Mutations in a nanobody modelled against an Acinetobacter lipoprotein

The site on this Acinetobacter lipoprotein mixes greasy and aromatic side chains with loops rich in aspartate and glutamate. A binder has to cover the nonpolar surface while giving nearby charged groups either a partner or access to water. The structures and effects described here are all computed predictions, and none has been checked by experiment.

Target sequence: MKKLIFAGLCLSLSTLACAGAKESLVGKRLVLDLPDTECAGLSFAKNGKDAAMYAEMGQCQDPLPLRVKWLDDKTFILIEKVRTNNISPPRSYLYKVQSVNQHYVKLTQIWTGWGDSKDDTLGYYFK

Starting binder, a nanobody of 113 residues: DVQLQASGGGSVQAGGSLRLSCVASQNIDIFLSMGWYRQVPGSQRERVALISRSGKYYAGSVEGRFTISRDNAKNSIYLQMNNLKPEDSAVYYCRAFAPRIYWGQGTQVTVSS

A model of the two together, with the target as the first chain:
């Protein structure tokens, strides 16, 4: 009788360690899955400490440089590296990995602005 | 919560000018880009002009006639539309990208020949 594999894919291999979400993203370039956003997305350096945010238009060649801090396997914060003023702290972007596979990742940006708002989940292709 | 309020639409004769405004409820420095899209009934919404820290973008059909600008002190962007043509008639929408996407309510622009 064949075992059901869907819920226990890793369990079909006696010593296989499943890759975590952080490991799946480190060293990768994510391209936002939305129309008319071109190169927009994120990149994570292999050093696990640097990242970049790409926006539409010419920012493909000049992405926003960020440092990344992983709070746990699925939660990270991106923090602005380039000083833009002497008054406010650097901008930051809080994310949770909702799902990831070999081709696609869903990230939820946690609302950190004023007032109550919903978090926003967006999909990305690996490049 | 982020809200975008677009205004400045109206009716004008061909060759005339209009200035659209979009005011954000938050400091616009949080956005990676802001801009204007337009939609004619039965068509997809199309990009008209964008502004970011890296520069400005214009659709080919409006380049040289439209100018996008930003005023951080007023949390606003503007679209100055000169030498308007009947083909520019549409509902114009303000958009902000952060990578969250925020849309304003549309403002109607009608250009009569």
């Amino acid at each position: 009788m064949k075992k059901l594999i869907f819920a226990g894919l890793c369990l079909s291999l006696s010593t296989l360690a499943c890759a975590g979400a952080k490991e799946s993203l480190v060293g990768k370039r994510l391209v936002l899955d939305l129309p008319d956003t071109e190169c927009a997305g994120l990149s994570f350096a292999k050093n696990g400490k640097d990242a970049a945010m790409y926006a539409e238009m010419g920012q493909c060649q000049d992405p926003l440089p960020l440092r990344v801090k992983w709070l746990d396997d699925k939660t990270f914060i991106l923090i602005e590296k380039v000083r833009t003023n002497n008054i406010s702290p650097p901008r930051s972007y809080l994310y949770k990995v909702q799902s990831v596979n070999q081709h696609y990742v869903k990230l939820t940006q946690i609302w950190t602005g004023w007032g109550d708002s919903k978090d926003d989940t967006l999909g990305y292709y690996f490049k | 919560d982020v809200q975008l309020q677009a205004s400045g639409g109206g009716s004008v004769q061909a060759g005339g000018s209009l200035r659209l405004s979009c005011v954000a409820s938050q400091n616009i420095d949080i956005f990676l880009s802001m801009g204007w899209y337009r939609q004619v009934p039965g068509s997809q919404r199309e990009r008209v002009a964008l502004i970011s820290r890296s520069g400005k973008y214009y659709a080919g059909s409006v380049e040289g006639r439209f100018t996008i600008s930003r005023d951080n002190a007023k949390n606003s962007i503007y679209l100055q539309m000169n030498n308007l043509k009947p083909e520019d008639s549409a509902v114009y929408y303000c958009r902000a990208f952060a990578p969250r996407i925020y849309w304003g309510q549309g403002t109607q622009v009608t250009v009569s020949s």

Residues are numbered sequentially along each chain, without an antibody numbering scheme. Mutations always refer to the binder, and each mutant is built from and compared with the best design so far.

The first mutant combines R53K in CDR2 with A98I and P99A in CDR3. Arg53 grazes target Asp62 and Leu64, Ala98 grazes target Tyr93 and Gln109, and Pro99 rests on target Met53. The combination is predicted to improve binding and is carried forward. Lys53 forms a salt bridge with target Asp62, Ile98 lies against target Tyr93, and Ala99 touches both that ring and target Met53. Better coverage of the tyrosine may help, although no single mutation can be credited.

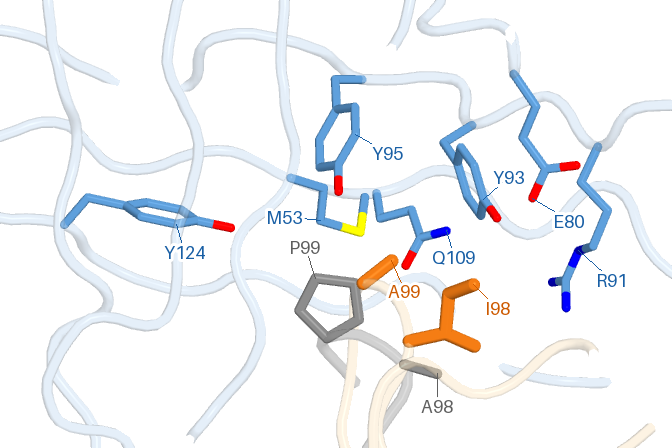
P99A and A98I near target Met53, Tyr93 and Gln109, with old side chains in gray, new ones in orange and target residues in blue. In every panel, a dashed line is a polar contact in that particular model; the text follows the consensus of the predictions, so the two can differ.

F97W and A99Q alter CDR3, where Phe97 contacts target Leu32, Ala40 and Glu56, and Ala99 meets target Met53 and Tyr93. Their predicted effect on binding is to reduce it. The mutant has no reliable modelled position on the target. Both replacements are larger, so crowding is plausible.

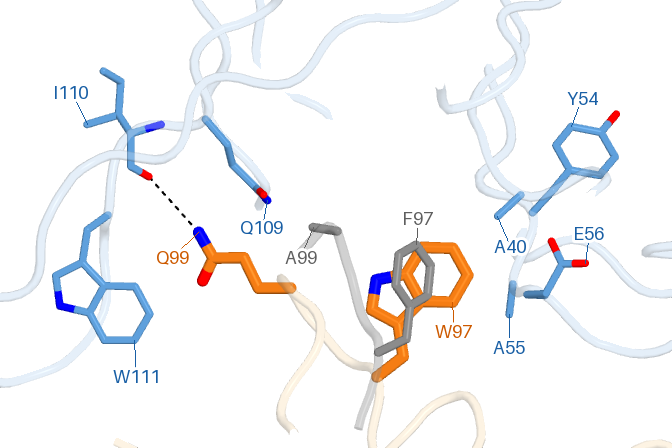
A99Q and F97W near target Ala40, Ala55, Glu56 and Gln109.

The next mutant carries N27F, R95E and A99V. Asn27 in CDR1 touches target Ile87, Arg95 in CDR3 pairs with target Glu56, and Ala99 lies against target Met53 and Tyr93. Predicted affinity weakens greatly, and the placement becomes uncertain. Glu95 would face a like charge, and a branched valine may fit poorly at 99.

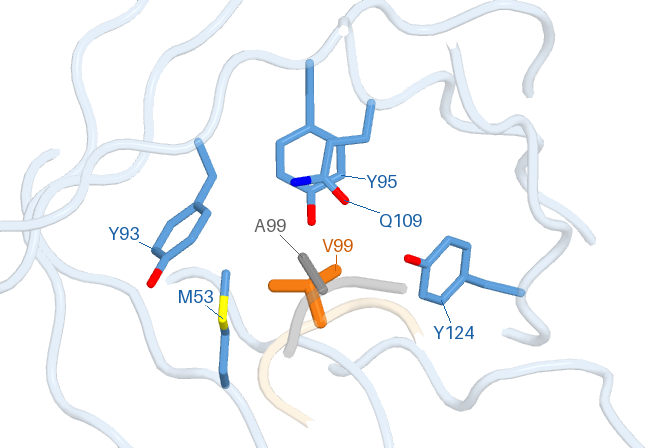
A99V near target Met53, Tyr93 and Tyr95.

Y57F, A99R and I101L change the binder's contacts with target Met57, the target Met53 and Tyr93 pair, and target Leu34, respectively. The set is predicted to be strongly destabilizing for binding, and no dependable complex emerges. Arginine at 99 is much the most drastic chemical change, but this mutant does not isolate it.

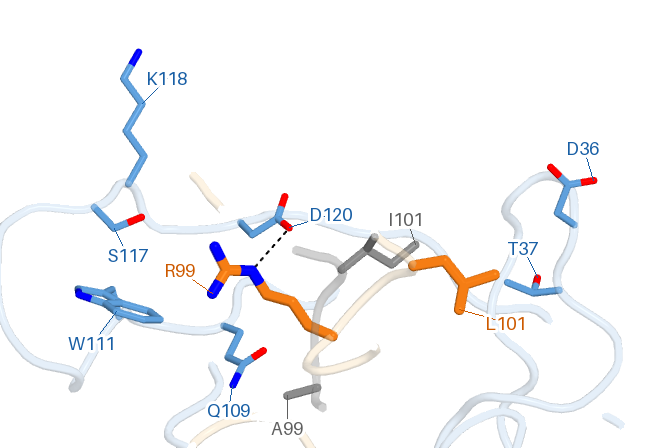
A99R and I101L near target Asp36, Gln109, Trp111 and Asp120.

K53S shortens the CDR2 lysine that forms a salt bridge with target Asp62. Introducing it lowers predicted affinity and leaves the binder's orientation unresolved. Serine has neither the charge nor the reach of lysine, which probably costs it the pairing with this acidic loop.

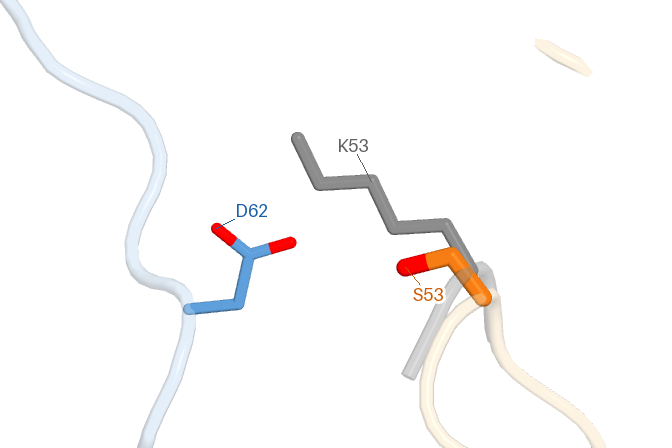
K53S beside target Asp62.

D29H, A99Y and R100G come together. Asp29 in CDR1 touches target Asn85, and Ala99 meets target Met53 and Tyr93. Arg100 in CDR3 lies against target Asp120 and hydrogen-bonds to the side chain of target Gln109 and the backbones of target Gln109 and Lys118. The complex is expected to form far less readily, and its geometry cannot be trusted. Glycine has no side chain to make those bonds, while tyrosine may overfill position 99.

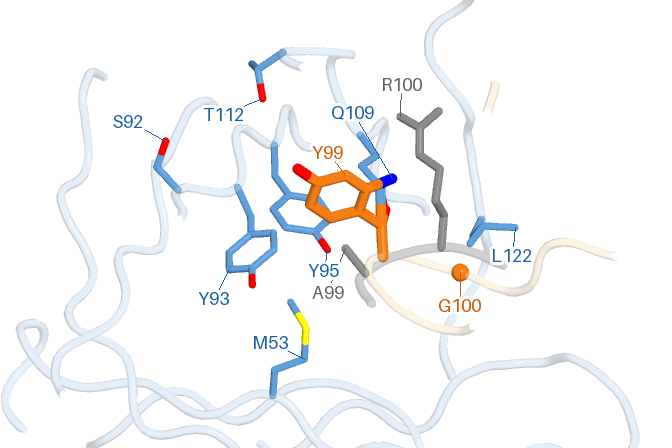
A99Y and R100G near target Met53, Tyr93, Tyr95 and Gln109.

Consider N27M with R100N, which replace the asparagine touching target Ile87 and the arginine bonded to target Gln109 and Lys118. The pair tends to worsen predicted binding, with no clear docking arrangement. Asparagine can donate hydrogen bonds but is probably too short to span the same partners.

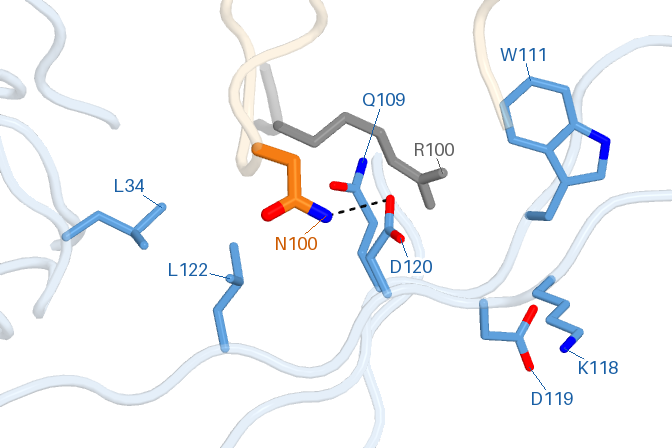
R100N near target Gln109, Lys118 and Asp120.

I30E and R100E put acids in place of the CDR1 isoleucine resting on target Arg91 and the arginine beside target Asp120. Predicted binding falls sharply, and the binder cannot be placed reliably. Glu100 could not donate hydrogen bonds to backbone carbonyls and may be repelled by the aspartate, though I30E may also contribute.

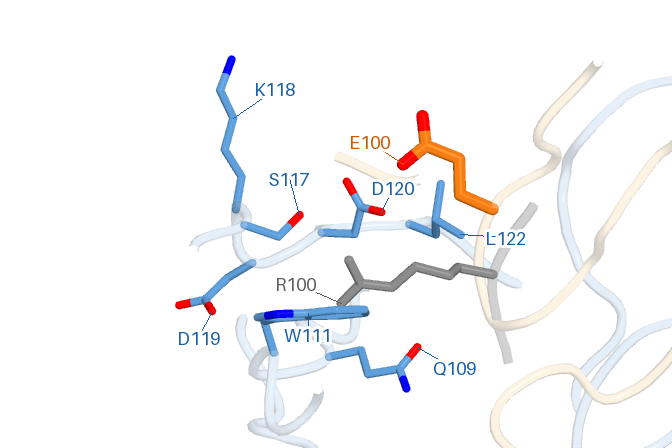
R100E near target Gln109, Lys118, Asp119 and Asp120.

S52L and K56T both lie in CDR2, where Ser52 only brushes target Met57 and Lys56 has no lasting target contact. Predicted affinity improves greatly, and this becomes the best design so far. Leu52 settles against target Ala55 and Met57, binder Leu32 gains contact with target Tyr54, and Thr56 stays clear of the target. Added nonpolar contact may contribute, but so may a change in the loop's shape or the removal of the lysine.

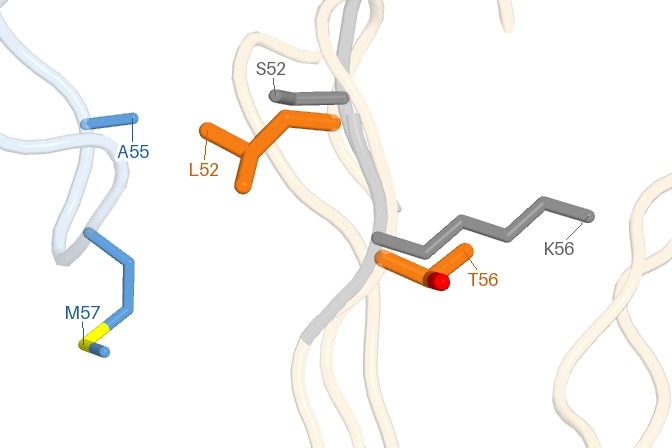
S52L and K56T near target Ala55 and Met57.

Y57I and Y102V replace aromatic rings that lie against target Met57 and Trp111, respectively. The pair is computed to be strongly destabilizing for binding, and no trustworthy arrangement results. Short branched side chains may be poor substitutes for broad, flat rings at either site.

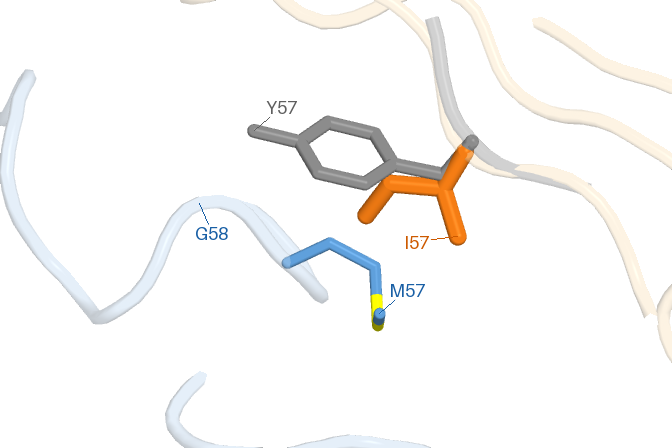
Y57I near target Met57 and Gly58, with the mutant laid onto the earlier design's pose.

A99R is now made alone, at the alanine beside target Met53 and Tyr93. Introducing it greatly lowers predicted affinity and leaves the complex ill defined. This mutation is therefore sufficient for a large predicted loss, probably because a long, charged side chain cannot fit where a methyl group sits.

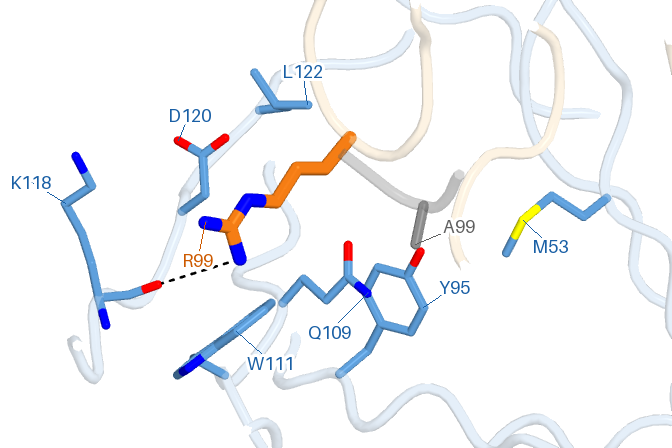
A99R near target Met53, Tyr95, Gln109 and Trp111.

F97R replaces the CDR3 ring that contacts target Leu32. The complex is expected to form less readily. The binder shifts, and Arg97 touches target Thr37 and makes a salt bridge with target Glu56, while binder Ile30 and Leu32 lose contacts with target Arg91 and Tyr54. The new ion pair apparently does not repay the lost nonpolar fit.

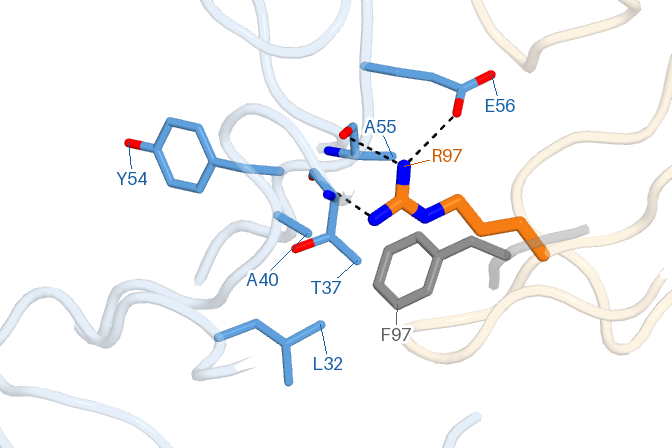
F97R near target Leu32, Thr37 and Glu56.

Consider K53H with R95V. Lys53 has no persistent target contact at this stage, whereas Arg95 still pairs with target Glu56. The combination tends to worsen predicted binding by a wide margin. Neither new residue engages the target steadily, and binder Ser33 also loses its hydrogen bond to target Glu56. Leaving that carboxylate short of partners is a likely cost, although K53H is not excluded.

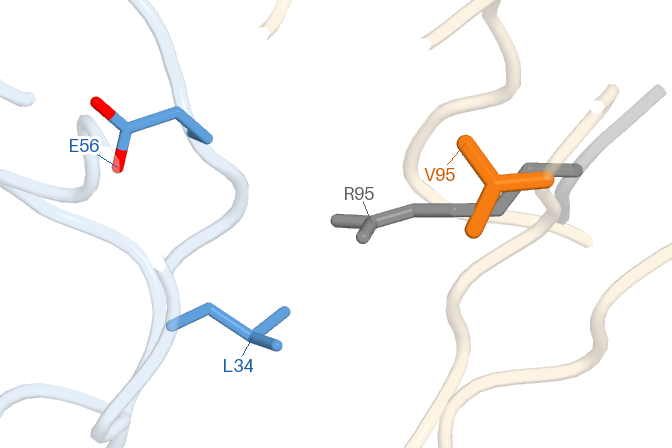
R95V near target Leu34 and Glu56.

G55H adds a side chain at a CDR2 glycine that makes no regular contact with the target. Its predicted effect is to improve binding, and it is retained. His55 makes no regular contact in this model either, so the contacts do not explain the gain.

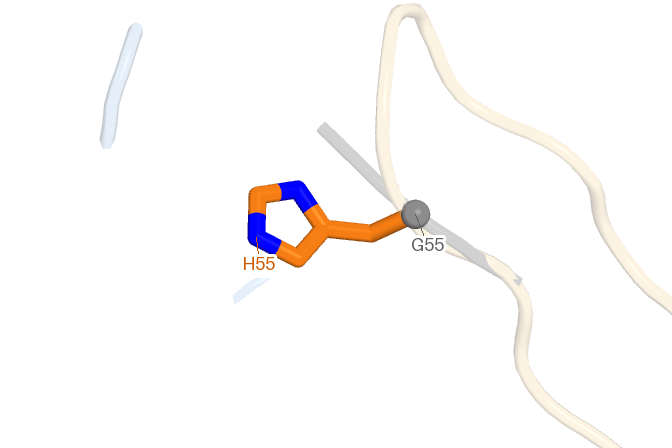
G55H, with no target residue close enough to be drawn.

L52G and I101L change the leucine against target Ala55 and the isoleucine against target Leu34. Predicted affinity improves, and both are carried forward. Gly52 only skims target Met57, while Leu101 keeps the contact with target Leu34. Binder Asp1 gains contact with target Trp111 and binder Gln44 with target Pro35, although binder Ser33 and Tyr57 lose hydrogen bonds. A subtle reseating may be responsible, and the bulk of Leu52 is evidently dispensable here.

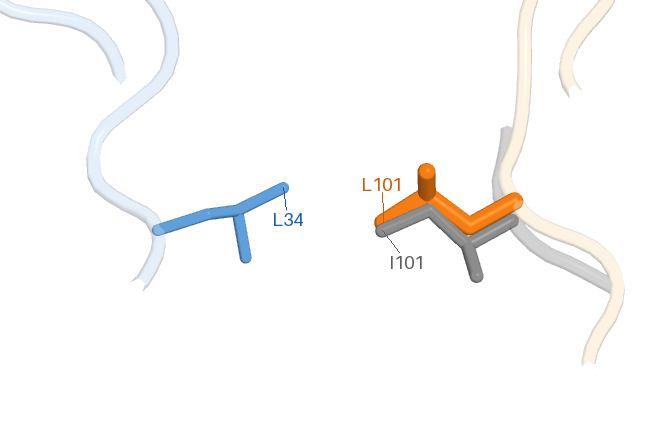
I101L beside target Leu34.

K53R, H55G and A99P restore starting residues. Lys53 only grazes target Asp62, while His55 now touches target Gln61 and hydrogen-bonds to target Asp62. Ala99 contacts target Met53, Tyr93 and Gln109, and its backbone hydrogen-bonds to target Tyr95. The set is predicted to be strongly destabilizing for binding. Arg53 makes only glancing contacts, Gly55 loses those of the histidine, and Pro99 keeps the packing but not the hydrogen bond. Proline's lack of a backbone NH could explain that loss, and the changes at 55 and 99 may both matter.

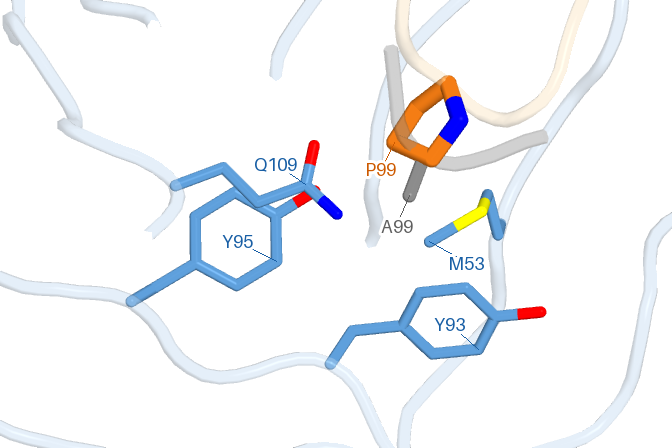
A99P near target Met53, Tyr93, Tyr95 and Gln109.

H55V and Y57D replace the histidine at target Gln61 and Asp62 and the tyrosine lying over target Met57 and Gly58. Introducing them lowers predicted affinity. Both new residues touch target Met57, and Asp57 hydrogen-bonds to the backbone of target Gly58. However, the bond from position 55 to target Asp62 is gone, as is the salt bridge from binder Arg47 to target Glu38. An extra negative charge may also suit this acidic region poorly.

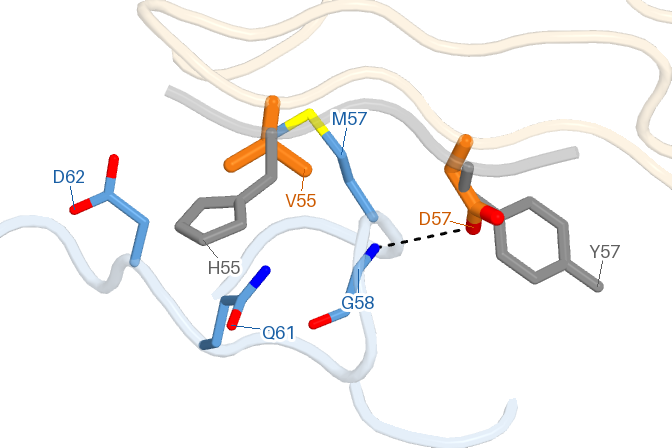
H55V and Y57D near target Met57, Gly58, Gln61 and Asp62.

T56V swaps a hydroxyl for a methyl on a CDR2 residue that just brushes target Met57. The complex is expected to form about as readily as before, and Thr56 stays. Valine makes the same marginal contact, which suggests that the hydroxyl contributes little.

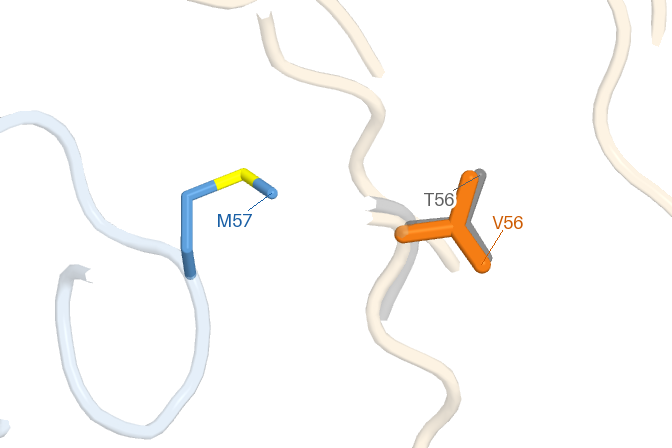
T56V beside target Met57.

The best design overall is the one produced by L52G and I101L. Relative to the start it carries S52G, R53K, G55H, K56T, A98I, P99A and I101L. It is predicted to bind far better, and its interface is modelled with confidence.

Final sequence: DVQLQASGGGSVQAGGSLRLSCVASQNIDIFLSMGWYRQVPGSQRERVALIGKSHTYYAGSVEGRFTISRDNAKNSIYLQMNNLKPEDSAVYYCRAFIARLYWGQGTQVTVSS

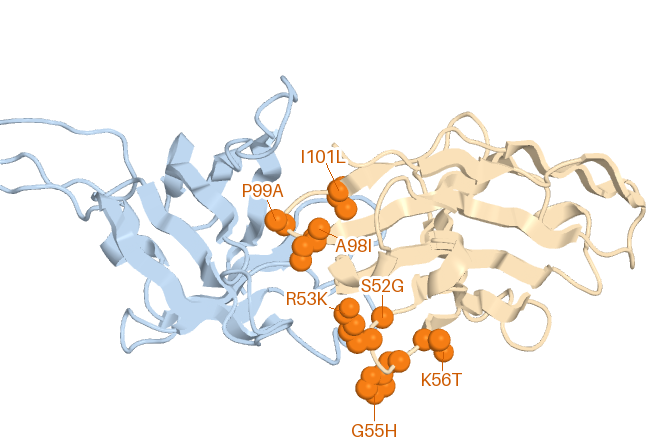
The whole final complex, with the target in pale blue, the binder in pale orange and side chains that differ from the start as orange spheres.

The predictions favor a closely fitted, largely nonpolar CDR3. Phe97 covers target Leu32, Met53 and Ala55, Ile98 meets target Tyr93, and Leu101 meets target Leu34, while Leu32 of the binder's CDR1 extends the packing to target Tyr54 and Leu64. Position 99 does best as alanine, small and with a backbone free to bond to target Tyr95. Position 100 favors a long, positive hydrogen-bond donor that reaches target Gln109, Lys118 and Asp120, although it was only changed alongside other positions.

Toward the acidic loops, the predictions favor positive or hydrogen-bonding residues. Framework Arg47 pairs with target Asp36, Glu38 and Glu56, and His55 bonds to target Asp62. Lys53 and Arg95 appear worth keeping, though their salt bridges are not steady features of the final model. Tyr57 is the preferred cover for target Met57, and position 56 accepts threonine or valine. The changes to avoid are arginine at 97, larger side chains or proline at 99, and serine at 53, along with, on the weaker evidence of combined mutations, acids at 57, 95 or 100.